Mutations in a minibinder modelled against a Taphrinales glutathione S-transferase

A tryptophan, among tyrosine, leucine and arginine neighbours, marked one edge of a largely helical site on the target, a glutathione S-transferase from Taphrinales. The binder was a 79-residue minibinder. All structures and effects on binding described here were computed, and none was measured.

Target sequence: MLTIHHLGNSRSFRIVWLLNELALPYTLKSYPRINNKAPDALKSQHKLGKAPLLEDNGKQIIESGNIVEYLYRKKGIEISDEARMWVHYAESTLMVHALAVLYARWSLPNDPEQLAKCESFMGINVQLDLDYVNAHLEGRDFLEEGTLTAADIMLAFSCEIAIVRKLGTGGKTWPNVERWLKSLAQREAYRKAQKEAQHELSL

Starting binder sequence: SSDFDEEDKDFMQAFMSDDYGDEEFFKNLFDFLKQVGEHFDNKEDFKKFVKNMKSFFEENGFDLEALKKYFDFDELLNS

In the starting model, the binder's first helix ran past target Arg165, Leu102, Arg33 and Arg11. Its second helix followed target Val96 and Ala100 toward Phe121, and its third lay against target Tyr103 and Trp106. Each design was made from, and compared with, the current lead, initially the starting binder. Mutations always refer to binder residues.

Design 1 combined Asp10Glu, Glu24Lys and Phe32Arg and was predicted to impair binding severely. No reliable binding arrangement emerged, so the new contacts were unknown. Originally, binder Asp10 had a backbone-mediated hydrogen bond with target Arg33, Glu24 bonded to target His88, and Phe32 lay against target His97, Ala100, Met122 and Asn125. Placing a charge in that partly nonpolar patch was a plausible cost, but could not be separated from the other changes.

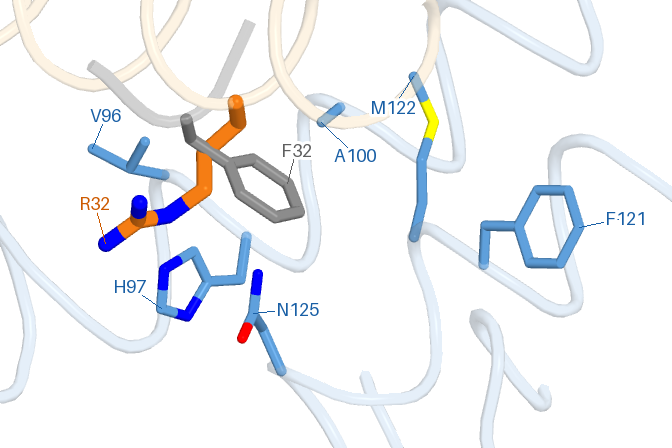
Phe32Arg near target His97, Ala100, Met122 and Asn125, with the old side chain gray, the new one orange and target residues blue. Dashes in these pictures mark polar contacts in a single prediction; the description keeps to bonds found in a majority of the models.

With Asp5Asn, Asp8Ser and Asp45Gln in design 2, the modelled interface deteriorated. Binder Asp5 had formed a salt bridge with target Arg165, and Asp8 with Arg105 and Arg165; their neutral replacements only grazed the target. Binder Gln45 exchanged an unfavorable approach to target Asp111 for a hydrogen bond, which presumably did not repay the lost charge pairs.

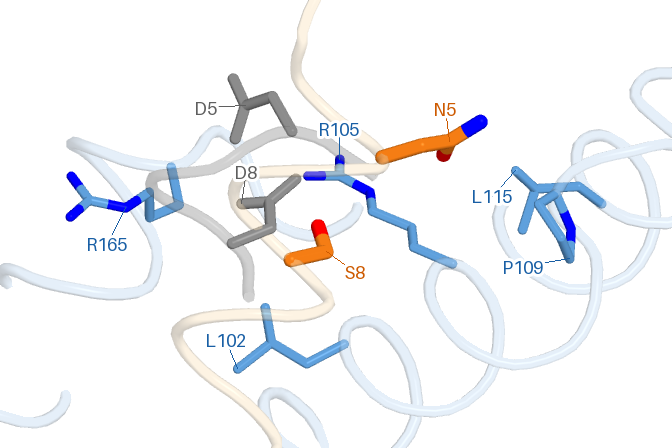
Asp8Ser and Asp5Asn near target Leu102, Arg105, Pro109 and Arg165.

Design 3 carried Phe32Ala alone, which was predicted to impair binding greatly. Where the ring had reached from the second helix to target His97, Ala100, Met122 and Asn125, the methyl group scarcely met Ala100. Binder Val36 also lost contact with target Phe121. Alanine was apparently too small to fill this space.

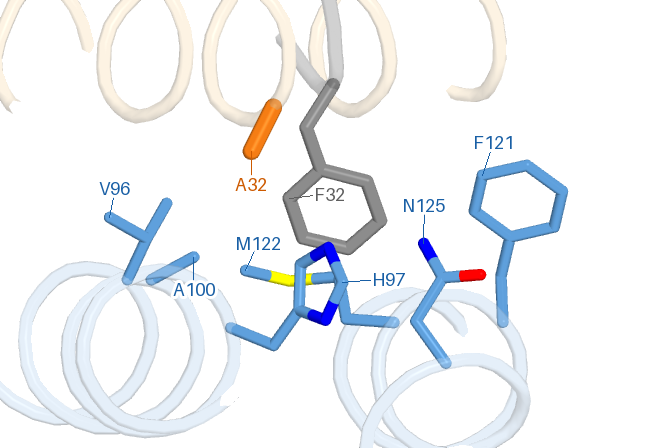
Phe32Ala near target Val96, His97, Ala100, Phe121 and Met122.

Asp10Ala, in design 4, left predicted binding essentially unchanged. The backbone-mediated hydrogen bond with target Arg33 disappeared, and alanine only brushed Arg33 and Asn36. That bond seemed to contribute little, and the starting binder remained the current lead.

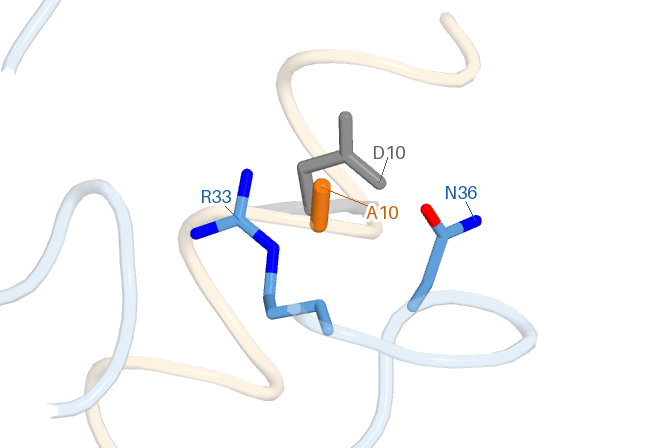
Asp10Ala beside target Arg33 and Asn36.

Design 5 introduced Phe15Gln, Met16Trp and Phe32Val, with no appreciable effect on predicted binding. Binder Gln15 kept the ring's contacts with target Arg11 and Leu99 and added hydrogen bonding to Arg11, while Trp16 rested on target Lys50, which methionine had hardly reached. Binder Val32 retained only faint contacts. Gains in the first helix may have offset a loss in the second, although valine was not tested alone.

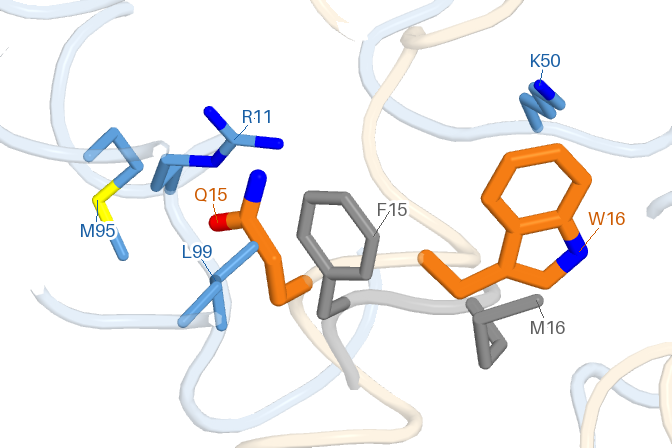
Phe15Gln and Met16Trp near target Arg11, Lys50, Met95 and Leu99.

Design 6 comprised Met12Glu, Gln35Phe and Phe40Val, and its modelled interface deteriorated sharply. Binder Met12 had nestled against target Leu99, Leu102 and Tyr103. Glutamate kept Leu102 but turned to Trp106 and formed salt bridges with Arg105 and Arg165, while binder Glu7 lost its own bridge to Arg165. Binder residue 35 stayed on target Phe121, and residue 40 moved there from Gln114 and Cys118. New salt bridges thus did not ensure a better model, though no single mutation could be blamed.

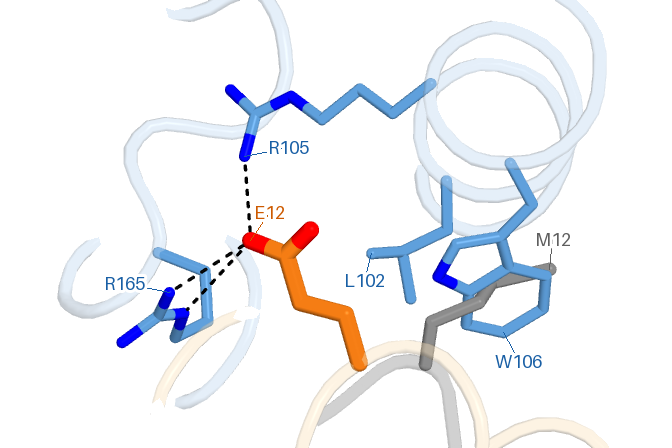
Met12Glu near target Leu102, Arg105, Trp106 and Arg165, with the old binder superimposed on the new pose.

For Phe32Met, in design 7, predicted binding was about the same. Methionine held target His97 and Ala100 but gave up Met122 and Asn125, and binder His39 and Asp41 gained backbone-mediated bonds with target Gln114. Taken with the alanine result, this suggested that nonpolar bulk mattered more here than aromaticity.

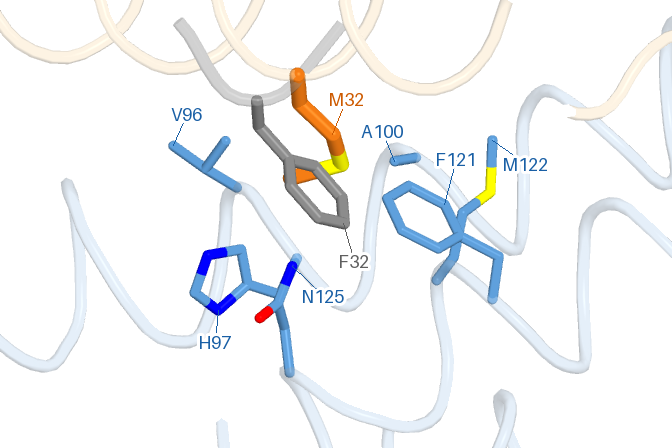
Phe32Met near target His97, Ala100, Met122 and Asn125.

Design 8 tested Phe25Leu and was predicted to impair binding. The ring, early in the second helix, had covered target Val96 and Leu99, whereas leucine made only glancing contacts with Val96 and nearby residues. Binder Phe49 and Met53 also lost backbone-mediated bonds with target Tyr103. Leucine probably lacked the reach or flat surface that this patch required.

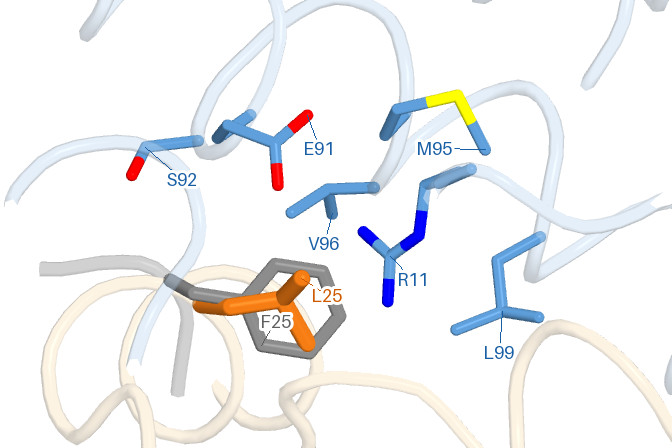
Phe25Leu near target Glu91, Ser92, Val96 and Leu99.

The Phe40Glu mutation of design 9 caused the modelled interface to deteriorate. From the loop after the second helix, phenylalanine had leaned on target Gln114 and Cys118; glutamate found no lasting partner. The distant salt bridge between binder Asp18 and target Arg11 was lost too. A carboxylate, which favors water, seemed a poor substitute for the ring on this uncharged surface.

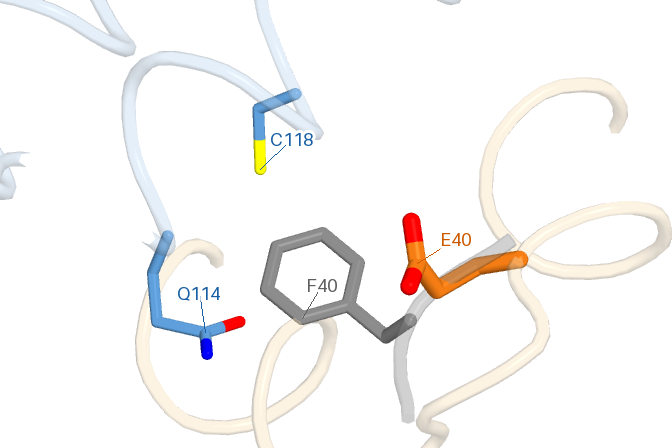
Phe40Glu beside target Gln114 and Cys118.

Design 10, Met12Leu, was predicted to improve binding and became the current lead. Leucine in the first helix retained target Leu102 and Tyr103 and traded Leu99 for Trp106. A branched, less flexible nonpolar side chain may have fitted this aromatic corner better. Binder His39 and Asp41 again bonded to target Gln114, but had also done so in designs 2 and 7 without a net benefit.

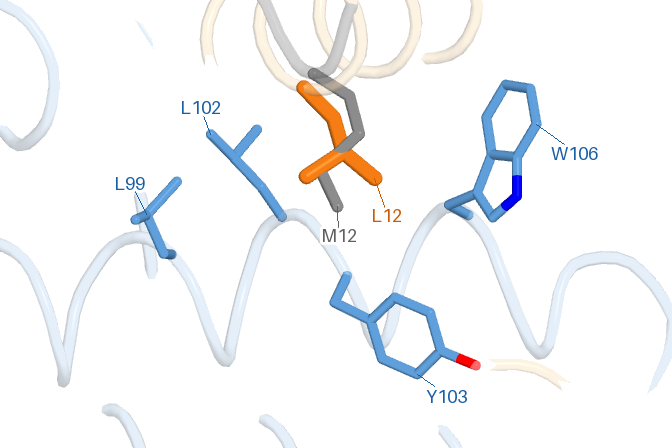
Met12Leu among target Leu99, Leu102, Tyr103 and Trp106.

Asp19Leu was added to that lead in design 11, and predicted binding hardly changed. At the end of the first helix, aspartate had hydrogen bonded with target Ala51 and Ser64 but lay close to the like charge of Glu63. Leucine shed both the bonds and the repulsion, merely skimming target Arg11 and Lys50. The effects may have cancelled, and the mutation was not retained at this stage.

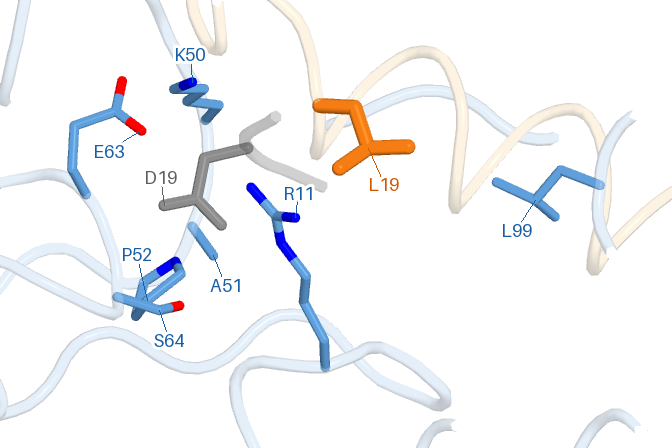
Asp19Leu near target Arg11, Lys50, Ala51, Glu63 and Ser64.

In design 12, Gln35Tyr was predicted to impair binding substantially. Both side chains lay against target Phe121, so the local contacts did not explain the result. Elsewhere, some bonds were gained, while backbone-mediated bonds from binder Met16 to target Lys50 and from binder His39 and Asp41 to target Gln114 vanished. The larger ring may have shifted how the binder sat.

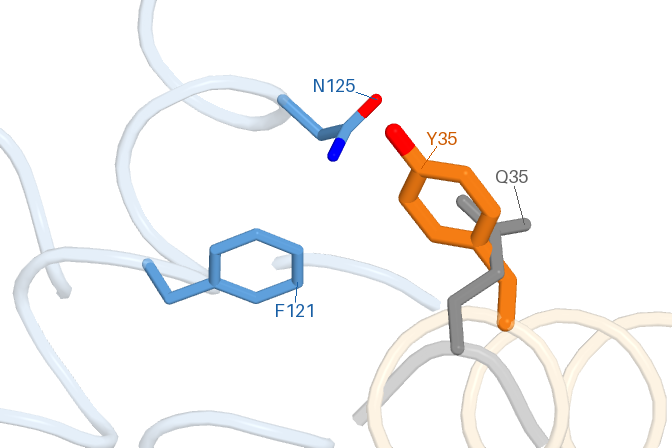
Gln35Tyr beside target Phe121 and Asn125.

Design 13 carried Asp18Glu, which was neutral for predicted binding. Like aspartate, glutamate hydrogen bonded to target Ser10 and the Arg11 backbone and formed a salt bridge with Arg11. The site evidently accommodated either length of acid, and the current lead was kept.

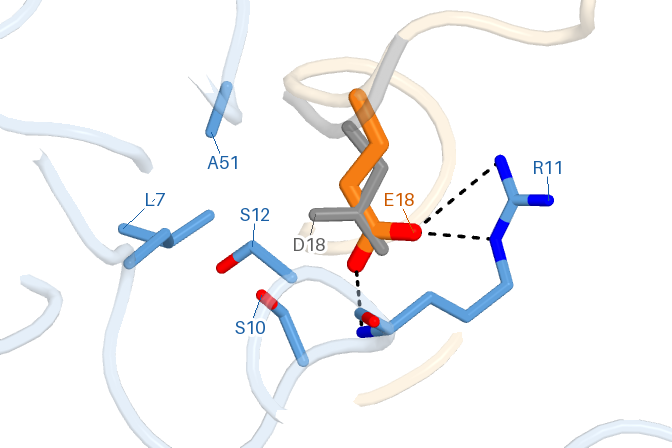
Asp18Glu near target Leu7, Ser10 and Arg11.

With Asp41Glu in design 14, the modelled interface deteriorated. This loop residue kept its salt bridge with target Lys117, but both it and binder His39 lost their backbone-mediated bonds with target Gln114. The shorter acid may have better supported the loop's shape, a reminder that conserving charge need not conserve geometry.

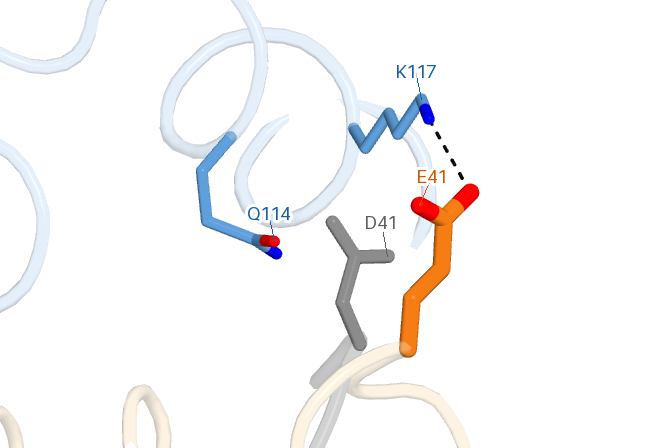
Asp41Glu beside target Gln114 and Lys117.

Design 15 brought together Ala14Asp, Asp19Leu and Phe25Tyr and was predicted to improve binding. Binder Ala14 had scarcely reached the target, whereas Asp14 formed a salt bridge with target Arg33, lay against Ser10 and made a backbone-mediated bond with Arg11. Binder Asp10 also paired with Arg33, although Asp8 lost target Arg105 and Leu12 lost target Trp106. Binder Leu19 gave up aspartate's hydrogen bonds and rested on target Glu91, while Tyr25 preserved the contacts with target Val96 and Leu99.

Since Asp19Leu alone had been neutral, the added acid beside target Arg33 was an attractive explanation, but its effect was never isolated. All three mutations joined Met12Leu in the current lead.

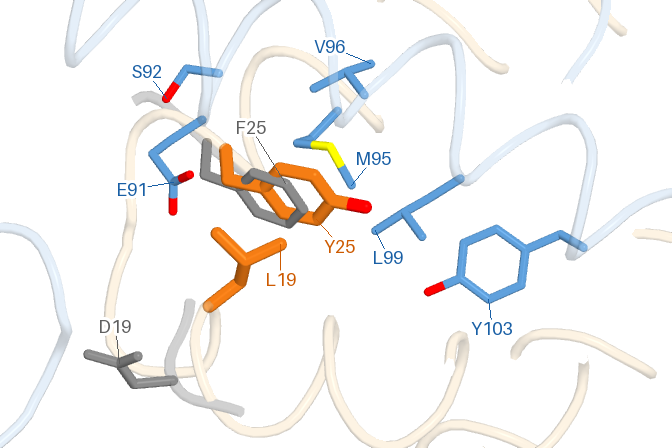
Asp19Leu and Phe25Tyr near target Glu91, Val96 and Leu99, with the old binder superimposed on the new pose.

Phe4Met, Phe15Ile and Phe32Glu formed design 16, which was predicted to impair binding severely. Binder Met4 kept target Leu102, Arg105 and Trp106, while Ile15 lost target Phe157 and a backbone-mediated bond with Arg11. Binder Glu32 replaced the ring's broad coverage, from target Val96 to Phe121 and Met122, with hydrogen bonding to Asn125. That loss echoed design 3, although the other mutations may have contributed.

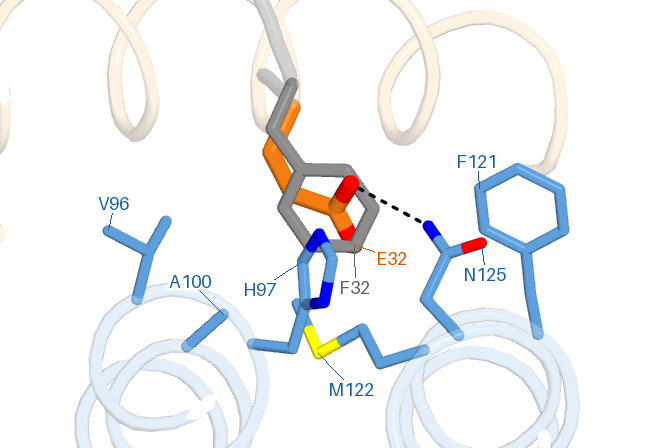
Phe32Glu near target Val96, His97, Ala100, Phe121, Met122 and Asn125.

Design 17 contained Glu6Gly, Phe11Ser and Asn28Ile, and the modelled interface deteriorated greatly. The binder could no longer be placed with confidence. In the current lead, binder Phe11 lay against target Leu102, Ile161 and Arg165, Asn28 bonded to the target Ser92 backbone, and Glu6 just reached target Asn36. Removal of the ring, loss of the hydrogen bond and a helix-weakening glycine were all possible causes.

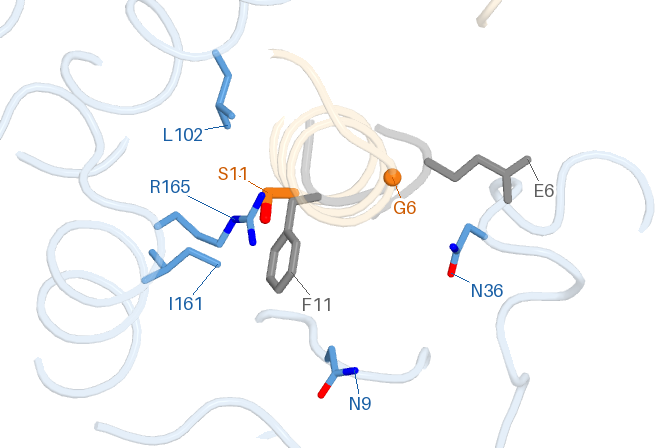
Phe11Ser and Glu6Gly near target Asn36, Leu102, Ile161 and Arg165.

Glu38Lys, in design 18, made no clear difference to predicted binding. Neither side chain at this second-helix position had a persistent target contact, which probably explained why the charge reversal was tolerated. It was not carried forward.

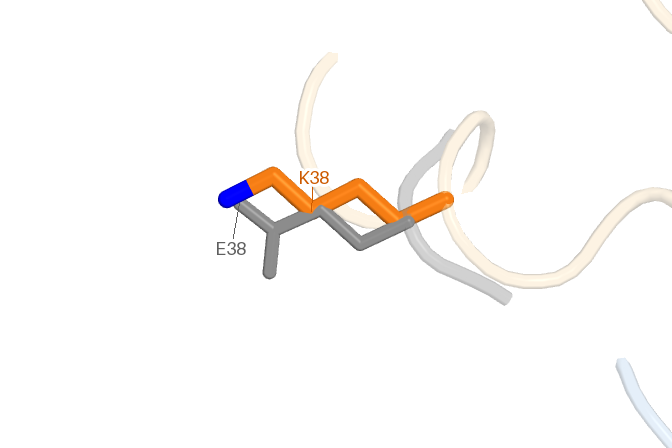
Glu38Lys, with no target residue close enough to be drawn.

The best binder overall was design 15, carrying Met12Leu, Ala14Asp, Asp19Leu and Phe25Tyr. It was predicted to bind far better than the starting binder, and its interface was modelled with confidence.

Final binder sequence: SSDFDEEDKDFLQDFMSDLYGDEEYFKNLFDFLKQVGEHFDNKEDFKKFVKNMKSFFEENGFDLEALKKYFDFDELLNS

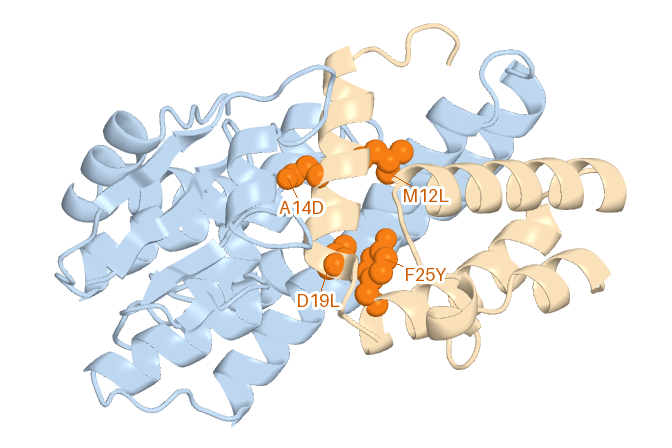
The final complex, with the target pale blue, the binder pale orange and side chains that differ from the start shown as orange spheres.

Overall, the predictions favored nonpolar coverage of the target's helices. At binder position 32, phenylalanine or methionine suited target His97 and Ala100. Position 25 favored an aromatic ring over target Val96 and Leu99, position 12 leucine against target Leu102 and Tyr103, and position 40 phenylalanine against target Gln114 and Cys118. Binder Phe11 and Phe15 also made broad contacts, but were changed only in combinations, and Gln15 was tolerated in one of them.

Around this core, the predictions favored acids facing the target's basic residues: binder Glu7 and Asp8 at Arg165, Asp14 at Arg33, either acid at position 18 near Arg11, and aspartate specifically at position 41 near Lys117. They disfavored alanine at binder position 32, leucine at 25, glutamate at 40 or 41 and tyrosine in place of Gln35. On the less direct evidence of combined mutations, they also argued against charges at positions 12 and 32 and against neutralizing the acids near the binder's amino terminus.